# Fitting a minibinder to a *Rodentibacter ratti* phage tail protein

A surface that mixes carboxylates with exposed hydrocarbon poses a chemical problem: a binder must cover the nonpolar side chains without leaving the neighbouring charges short of water or a partner. The site considered here, on a phage tail protein from *Rodentibacter ratti*, is such a surface.

The target sequence, possibly a single domain, is: MFYINLLDKKGNFELIDSELLFLYPNLDADTLIELTDEQYQTFCAKNNGNTKFINGEFVFEEITVDLTALFTQRKTALLQRIADKTDQFKAQYLQGYSQAEIDSFYRQEREARNELPEMILTEIFEGRDDLKSIEELKKKVIEKADLFAIIMGKLFAIKQNFETHIEQAKTLEDLDKIEQEIEQWQKL

The starting design, a three-helix minibinder of 64 residues, is: SSPEDEEILERFKRIYERLIEKFGMSREEALESMRSIIMQTKNPELYELQERLLKEFEERLARQ

On the target, acidic E14, D17, E19 and D37 lie among the leucines and aromatic rings of F2, F13, L15, L20, F22, L23, Y40 and F43. All structures and effects described here come from computation, not experiment. Each candidate mutates the binder and is compared with the running best, initially the starting design.

## 1. R11Y/S33R

In helix 1, R11 forms a salt bridge with target E19, hydrogen-bonds to its backbone and rests against F22. In helix 2, S33 hydrogen-bonds to target Y40. After R11Y/S33R, the binder is predicted to show a large loss in affinity. No reliable bound arrangement emerges, and either mutation could be responsible.

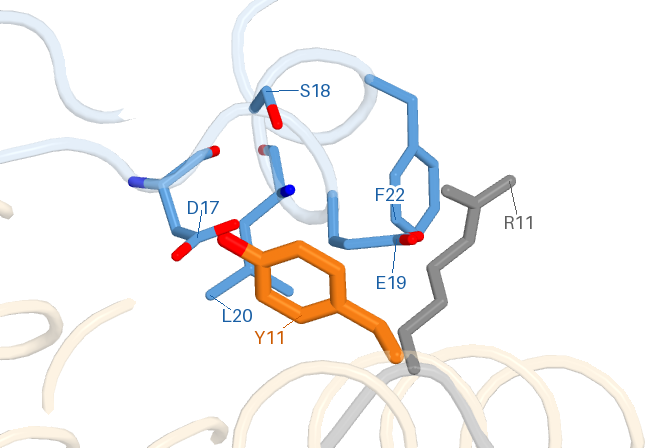
R11Y near target E19 and F22, with the variant laid onto the earlier pose (old side chain gray, new orange, target blue). Throughout, dashed lines are the polar contacts of just the one model drawn; the text goes by what most predictions agree on, which may be fewer bonds.

## 2. S36D/K42A

S36, in helix 2, only grazes target F43 and N47, while loop residue K42 contacts target L7 and E14 and bonds to E14 through its backbone. Under S36D/K42A, modelled binding is better, and this candidate becomes the running best. D36 remains peripheral, A42 keeps the lysine's contacts, and binder Q40 gains contact with target E14. The lysine's charge appears dispensable, although these contacts do little to explain the gain.

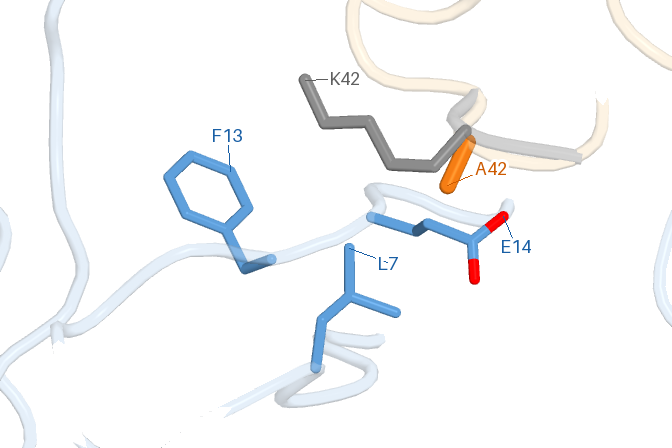
K42A beside target L7, F13 and E14.

## 3. Q40E

Loop residue Q40 lies against target F13, E14, L15 and F43. For predicted binding, Q40E is detrimental. Glutamate gains a backbone hydrogen bond with target L15 but lets go of E14 and F43, and binder S33 loses its bond to target Y40. A carboxylate probably sits poorly among aromatic rings and beside another acid.

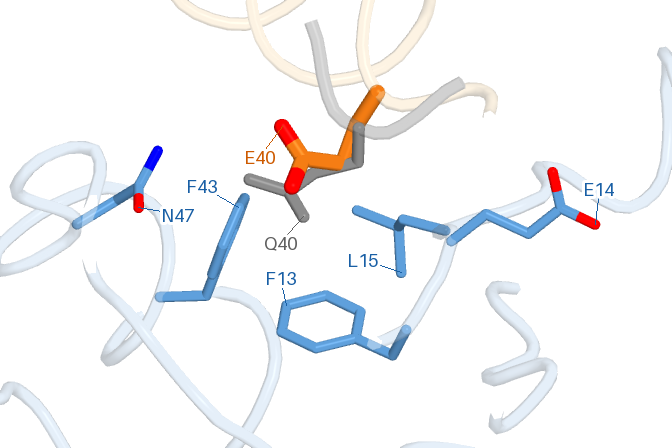
Q40E among target F13, E14, L15 and F43.

## 4. R11N/F12R

R11 pairs with target E19, and its neighbour F12 covers target L20. After R11N/F12R, the expected affinity falls far below that of the running best, and the binder finds no dependable placement. Asparagine cannot form the salt bridge, and arginine brings charge to a leucine surface; either could account for the loss.

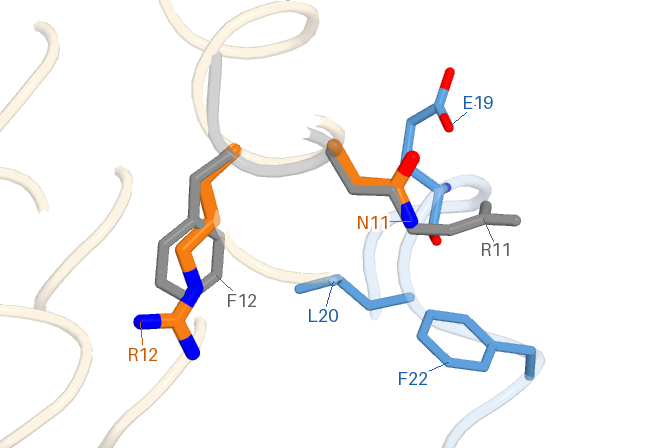
R11N/F12R near target E19, L20 and F22, with the variant laid onto the earlier pose.

## 5. R11Y

Here the arginine that engages target E19 and F22 changes alone. Under R11Y, binding is predicted to be far worse, again without a credible complex. This mutation is therefore sufficient for a loss like that of candidate 1. Tyrosine could in principle lie against target F22, but it likely cannot replace the charge and hydrogen bonding that arginine offers E19.

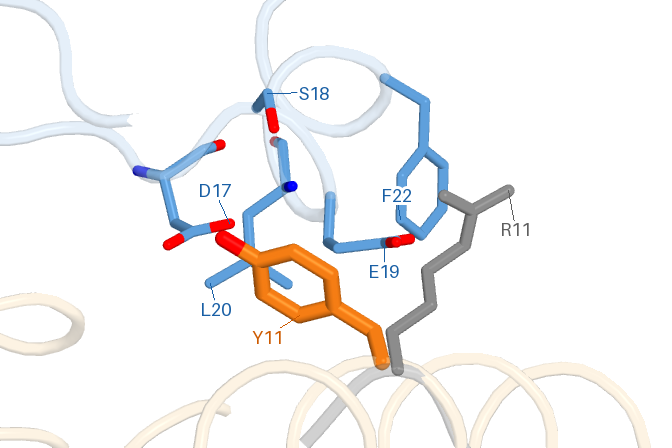
R11Y near target D17, E19 and F22, with the variant laid onto the earlier pose.

## 6. Q50F

Q50, in helix 3, leans on target L23. As far as computed binding goes, Q50F is neutral, and the running best stands. Phenylalanine meets the same leucine while contacts elsewhere shift, suggesting that extra hydrophobic bulk earns little here.

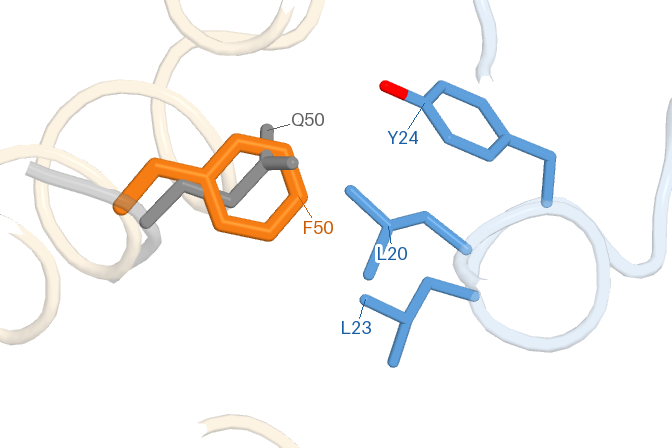
Q50F beside target L20, L23 and Y24.

## 7. F23Y/S33N

F23, at the end of helix 1, contacts target F2, D37, Y40 and Q41, and S33 bonds to target Y40. After F23Y/S33N, the binder is expected to lose affinity. Tyrosine keeps the ring's contacts and adds a hydrogen bond to target D37, whereas N33 merely brushes target Y40 and C44. Losing the serine's bond may outweigh that addition, but the effects are not separated.

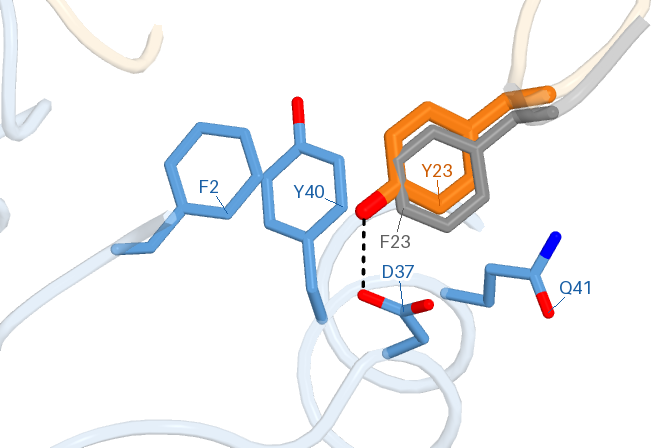
F23Y among target F2, D37, Y40 and Q41.

## 8. I37M

I37, in helix 2, sits against target F2, L15 and Y40. Under I37M, predicted binding is better, and the mutation is carried forward. Methionine retains target F2 and L15, leaves Y40 and reaches D17 and L20. Its longer, flexible chain plausibly fits this largely nonpolar patch better than branched isoleucine does.

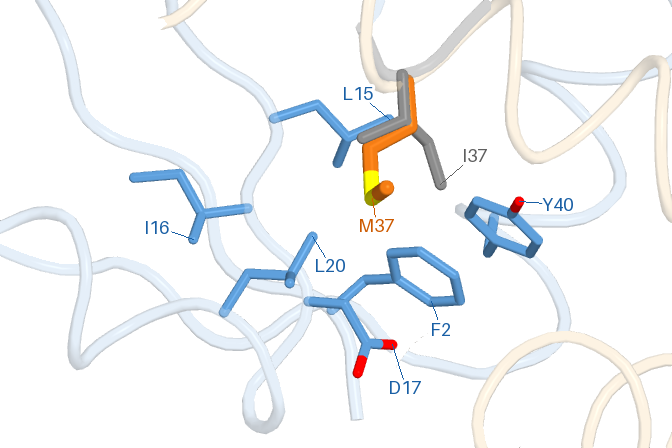
I37M among target F2, L15, D17, L20 and Y40.

## 9. R18K/Q40K

R18, in helix 1, forms a salt bridge with target D17, and Q40 touches target F13, E14, L15 and F43. For modelled binding, R18K/Q40K is neutral and is not retained. K18 preserves the bridge and touches target F2, while K40 keeps the glutamine's partners and bonds to L15 backbone to backbone. Both lysines seem to reproduce the roles they inherit.

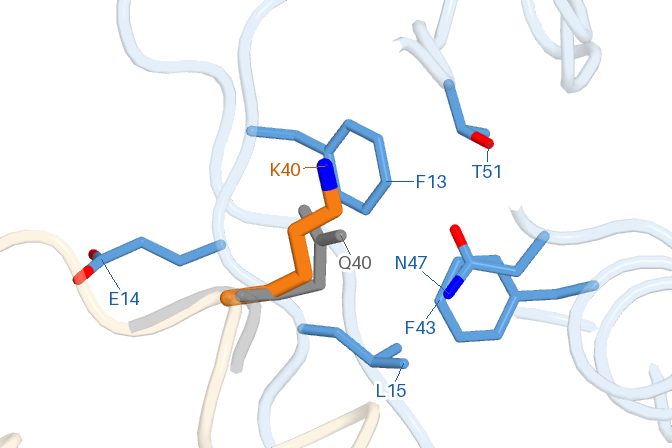
Q40K beside target F13, E14, L15 and F43.

## 10. E7M/S33T

E7, in helix 1, rests on target F22, and S33 bonds to target Y40. After E7M/S33T, the binder shows a large predicted loss in affinity. M7 still meets target F22, but T33 presses against target Y40 and C44 without the hydrogen bond. Binder L19 and M37 also lose contact with target F2. Threonine's extra methyl may disturb a close fit, though E7M cannot be excluded.

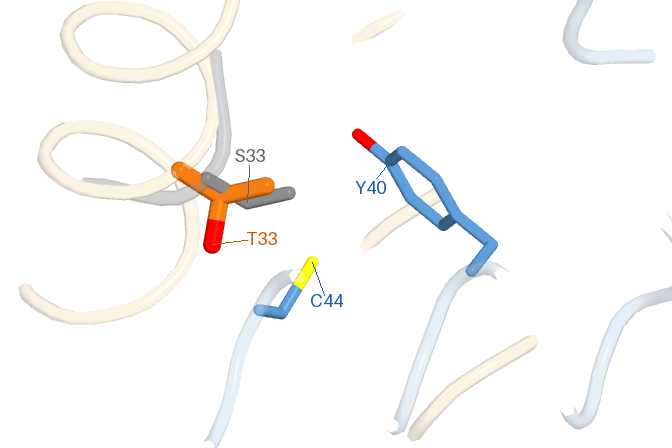
S33T beside target Y40 and C44.

## 11. L46I

L46, in helix 3, contacts target Y24. Under L46I, computed binding is essentially unaffected, so leucine stays. Isoleucine touches both target L23 and Y24, and the two isomers apparently serve this surface about equally well.

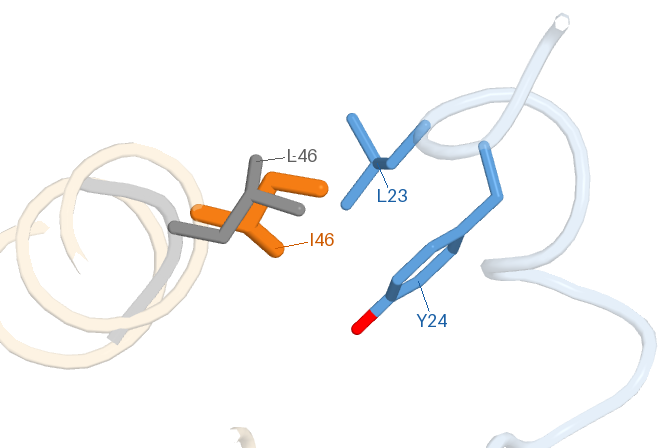
L46I beside target L23 and Y24.

## 12. R11K/L46H

R11 binds both the side chain and backbone of target E19, while L46 lies against target Y24. As far as predicted binding goes, R11K/L46H is detrimental. Lysine keeps the salt bridge but loses the backbone bond; histidine contacts target L23 and Y24 and bonds to the L23 backbone. A defined complex survives, unlike with tyrosine or asparagine at position 11, which suggests that the charge matters. The loss could arise from either mutation.

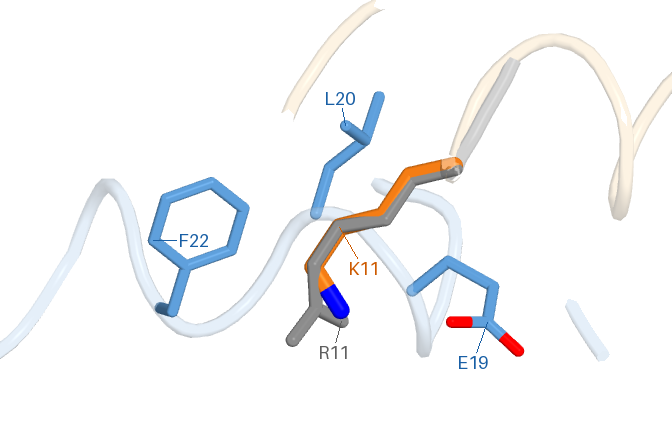
R11K near target E19, L20 and F22, with the old binder laid onto the new pose.

## 13. R14Y/D36E

R14, in helix 1, also forms a salt bridge with target E19, and D36 skims target F43, C44 and N47. After R14Y/D36E, the modelled affinity drops relative to the running best. Y14 touches the glutamate without pairing with its charge, and E36 stays marginal. The missing bridge is the likelier cause, although it is not isolated.

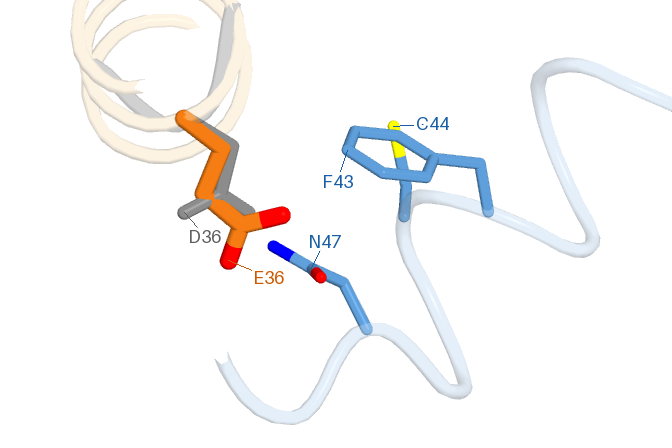
D36E near target F43, C44 and N47.

## 14. M39G/Q40Y

M39, at the end of helix 2, has no persistent partner, while Q40 contacts target F13, E14, L15 and F43. Under M39G/Q40Y, binding is predicted to be better, and both mutations enter the running best. The new tyrosine lies against target F13, F43, N47, G49 and T51, hydrogen-bonds to N47 and T51, and pairs its backbone with that of L15. A ring tipped with a hydroxyl plausibly suits an aromatic patch with a polar rim. Glycine makes no lasting contact but may contribute by letting the loop adjust.

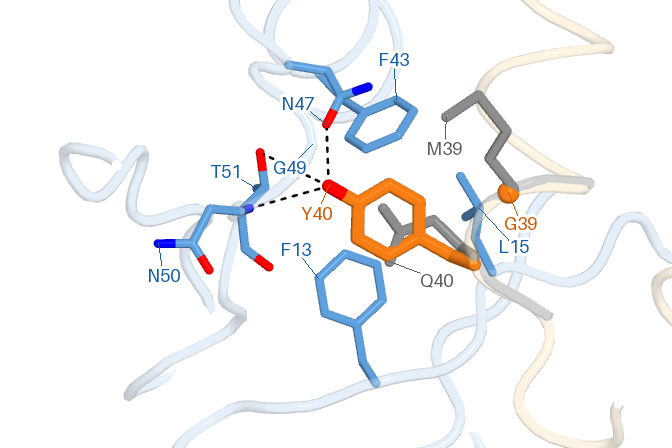
M39G/Q40Y near target F13, L15, F43, N47 and T51.

## 15. E4L/N43D

E4, early in helix 1, has no regular target contact, and loop residue N43 only glances target E14. For expected binding, E4L/N43D is neutral and is set aside. L4 reaches target F22 and D43 remains marginal, so added contact at this edge seems to bring no net advantage.

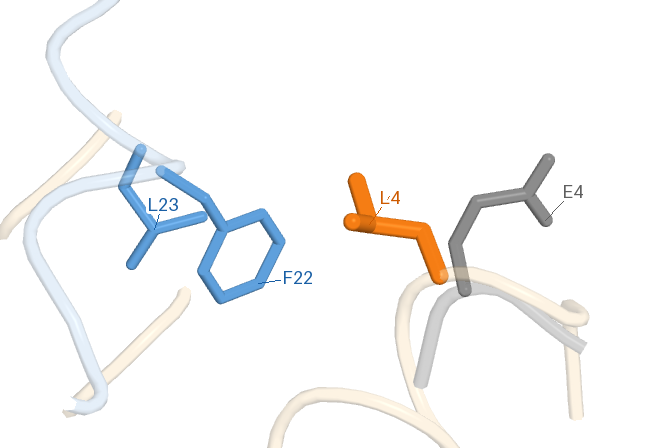
E4L near target F22 and L23.

## 16. R18F

R18 pairs with target D17. After R18F, the binder is predicted to show parity in affinity with the running best, which is kept. Phenylalanine gives up the salt bridge and settles against target F2. Aromatic contact may compensate, or the bridge may contribute little.

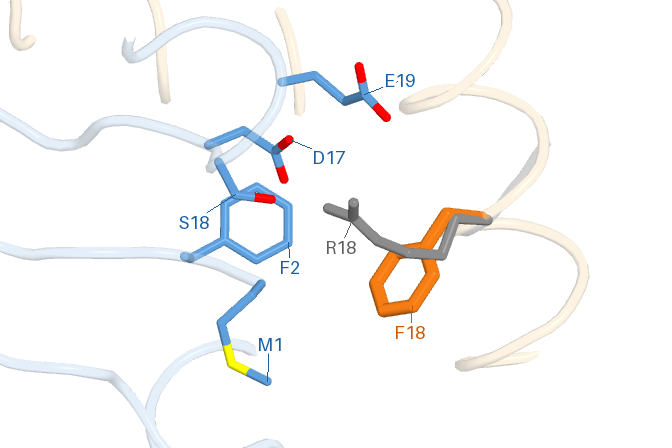
R18F near target M1, F2 and D17.

## 17. I15K/Y40T

I15, in helix 1, covers target D17, E19 and L20, while binder Y40 extends from target F13 and F43 to N47 and T51. Under I15K/Y40T, computed binding is far worse. K15 forms a salt bridge with target D17 but abandons E19 and L20. T40 stays near target F13, E14 and L15, short of F43 and the polar rim. Both mutations remove nonpolar contact, and either may drive the loss.

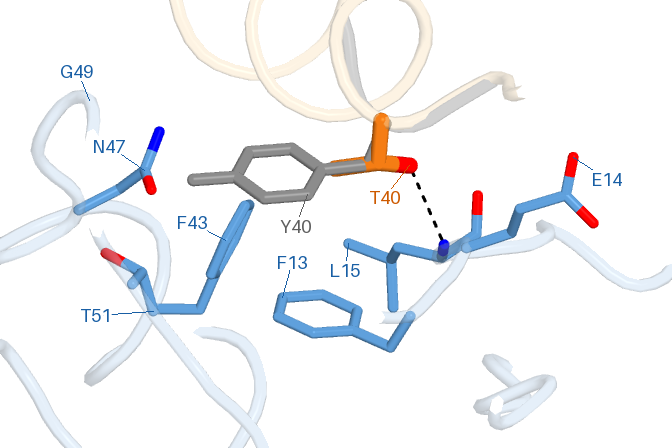
Y40T near target F13, L15, F43, N47 and T51.

## 18. S33F/A42H

S33 bonds to target Y40, and A42 touches target E14 and bonds to it through the backbone. As far as modelled binding goes, S33F/A42H is detrimental. F33 trades its hydrogen bond for contact with target F2, L15, Y40, F43 and C44, while H42 keeps E14 and adds L7. Binder Y40 loses its backbone bond to target L15. The added bulk may displace the loop, though neither mutation is tested alone.

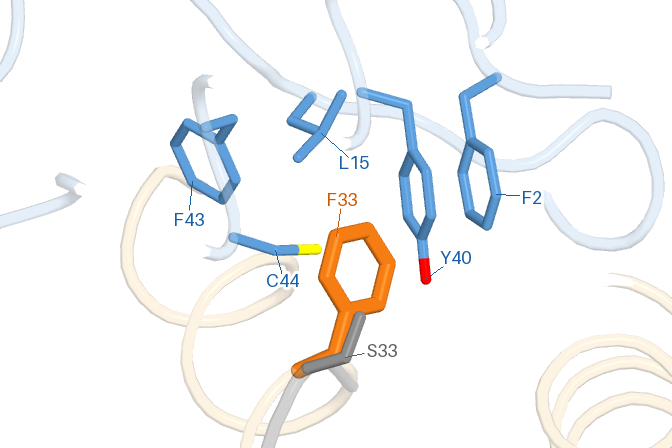
S33F among target F2, L15, Y40, F43 and C44.

## What the target asks of a binder

The overall best is candidate 14, which carries S36D/I37M/M39G/Q40Y/K42A and is predicted to bind far better than the starting design, with a confidently modelled interface.

Its sequence is: SSPEDEEILERFKRIYERLIEKFGMSREEALESMRDMIGYTANPELYELQERLLKEFEERLARQ

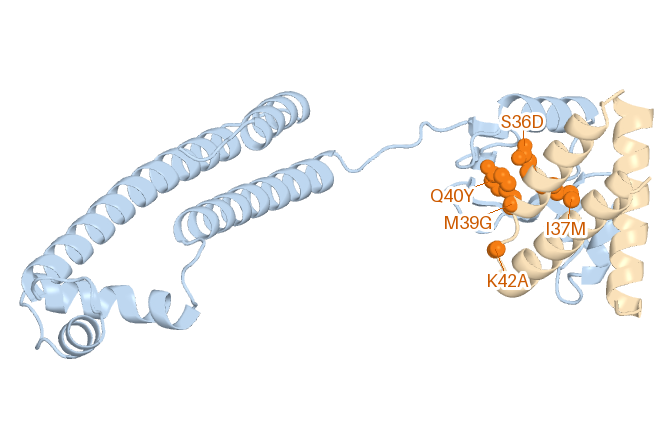
The final complex, with the target pale blue, the binder pale orange and side chains that differ from the start as orange spheres.

The predictions favor positive charge facing target E19, most clearly arginine at binder position 11 and probably also at 14. Nonpolar F12 and I15 cover target L20, and binder F23 rests against target Y40, though none is varied alone. Position 37 favors flexible methionine against target F2 and L15. At position 40, tyrosine, introduced together with G39, joins aromatic contact with hydrogen bonds to target N47 and T51. Position 42 appears to need little more than its backbone, while positions 18, 46 and 50 tolerate some substitution.

The predictions argue against removing the charge at position 11 or placing glutamate at 40. They also counsel keeping the small, hydrogen-bonding S33: every candidate that replaces it fares worse, although always with a second mutation present. Additional contact, whether hydrophobic or ionic, does not in itself improve predicted binding.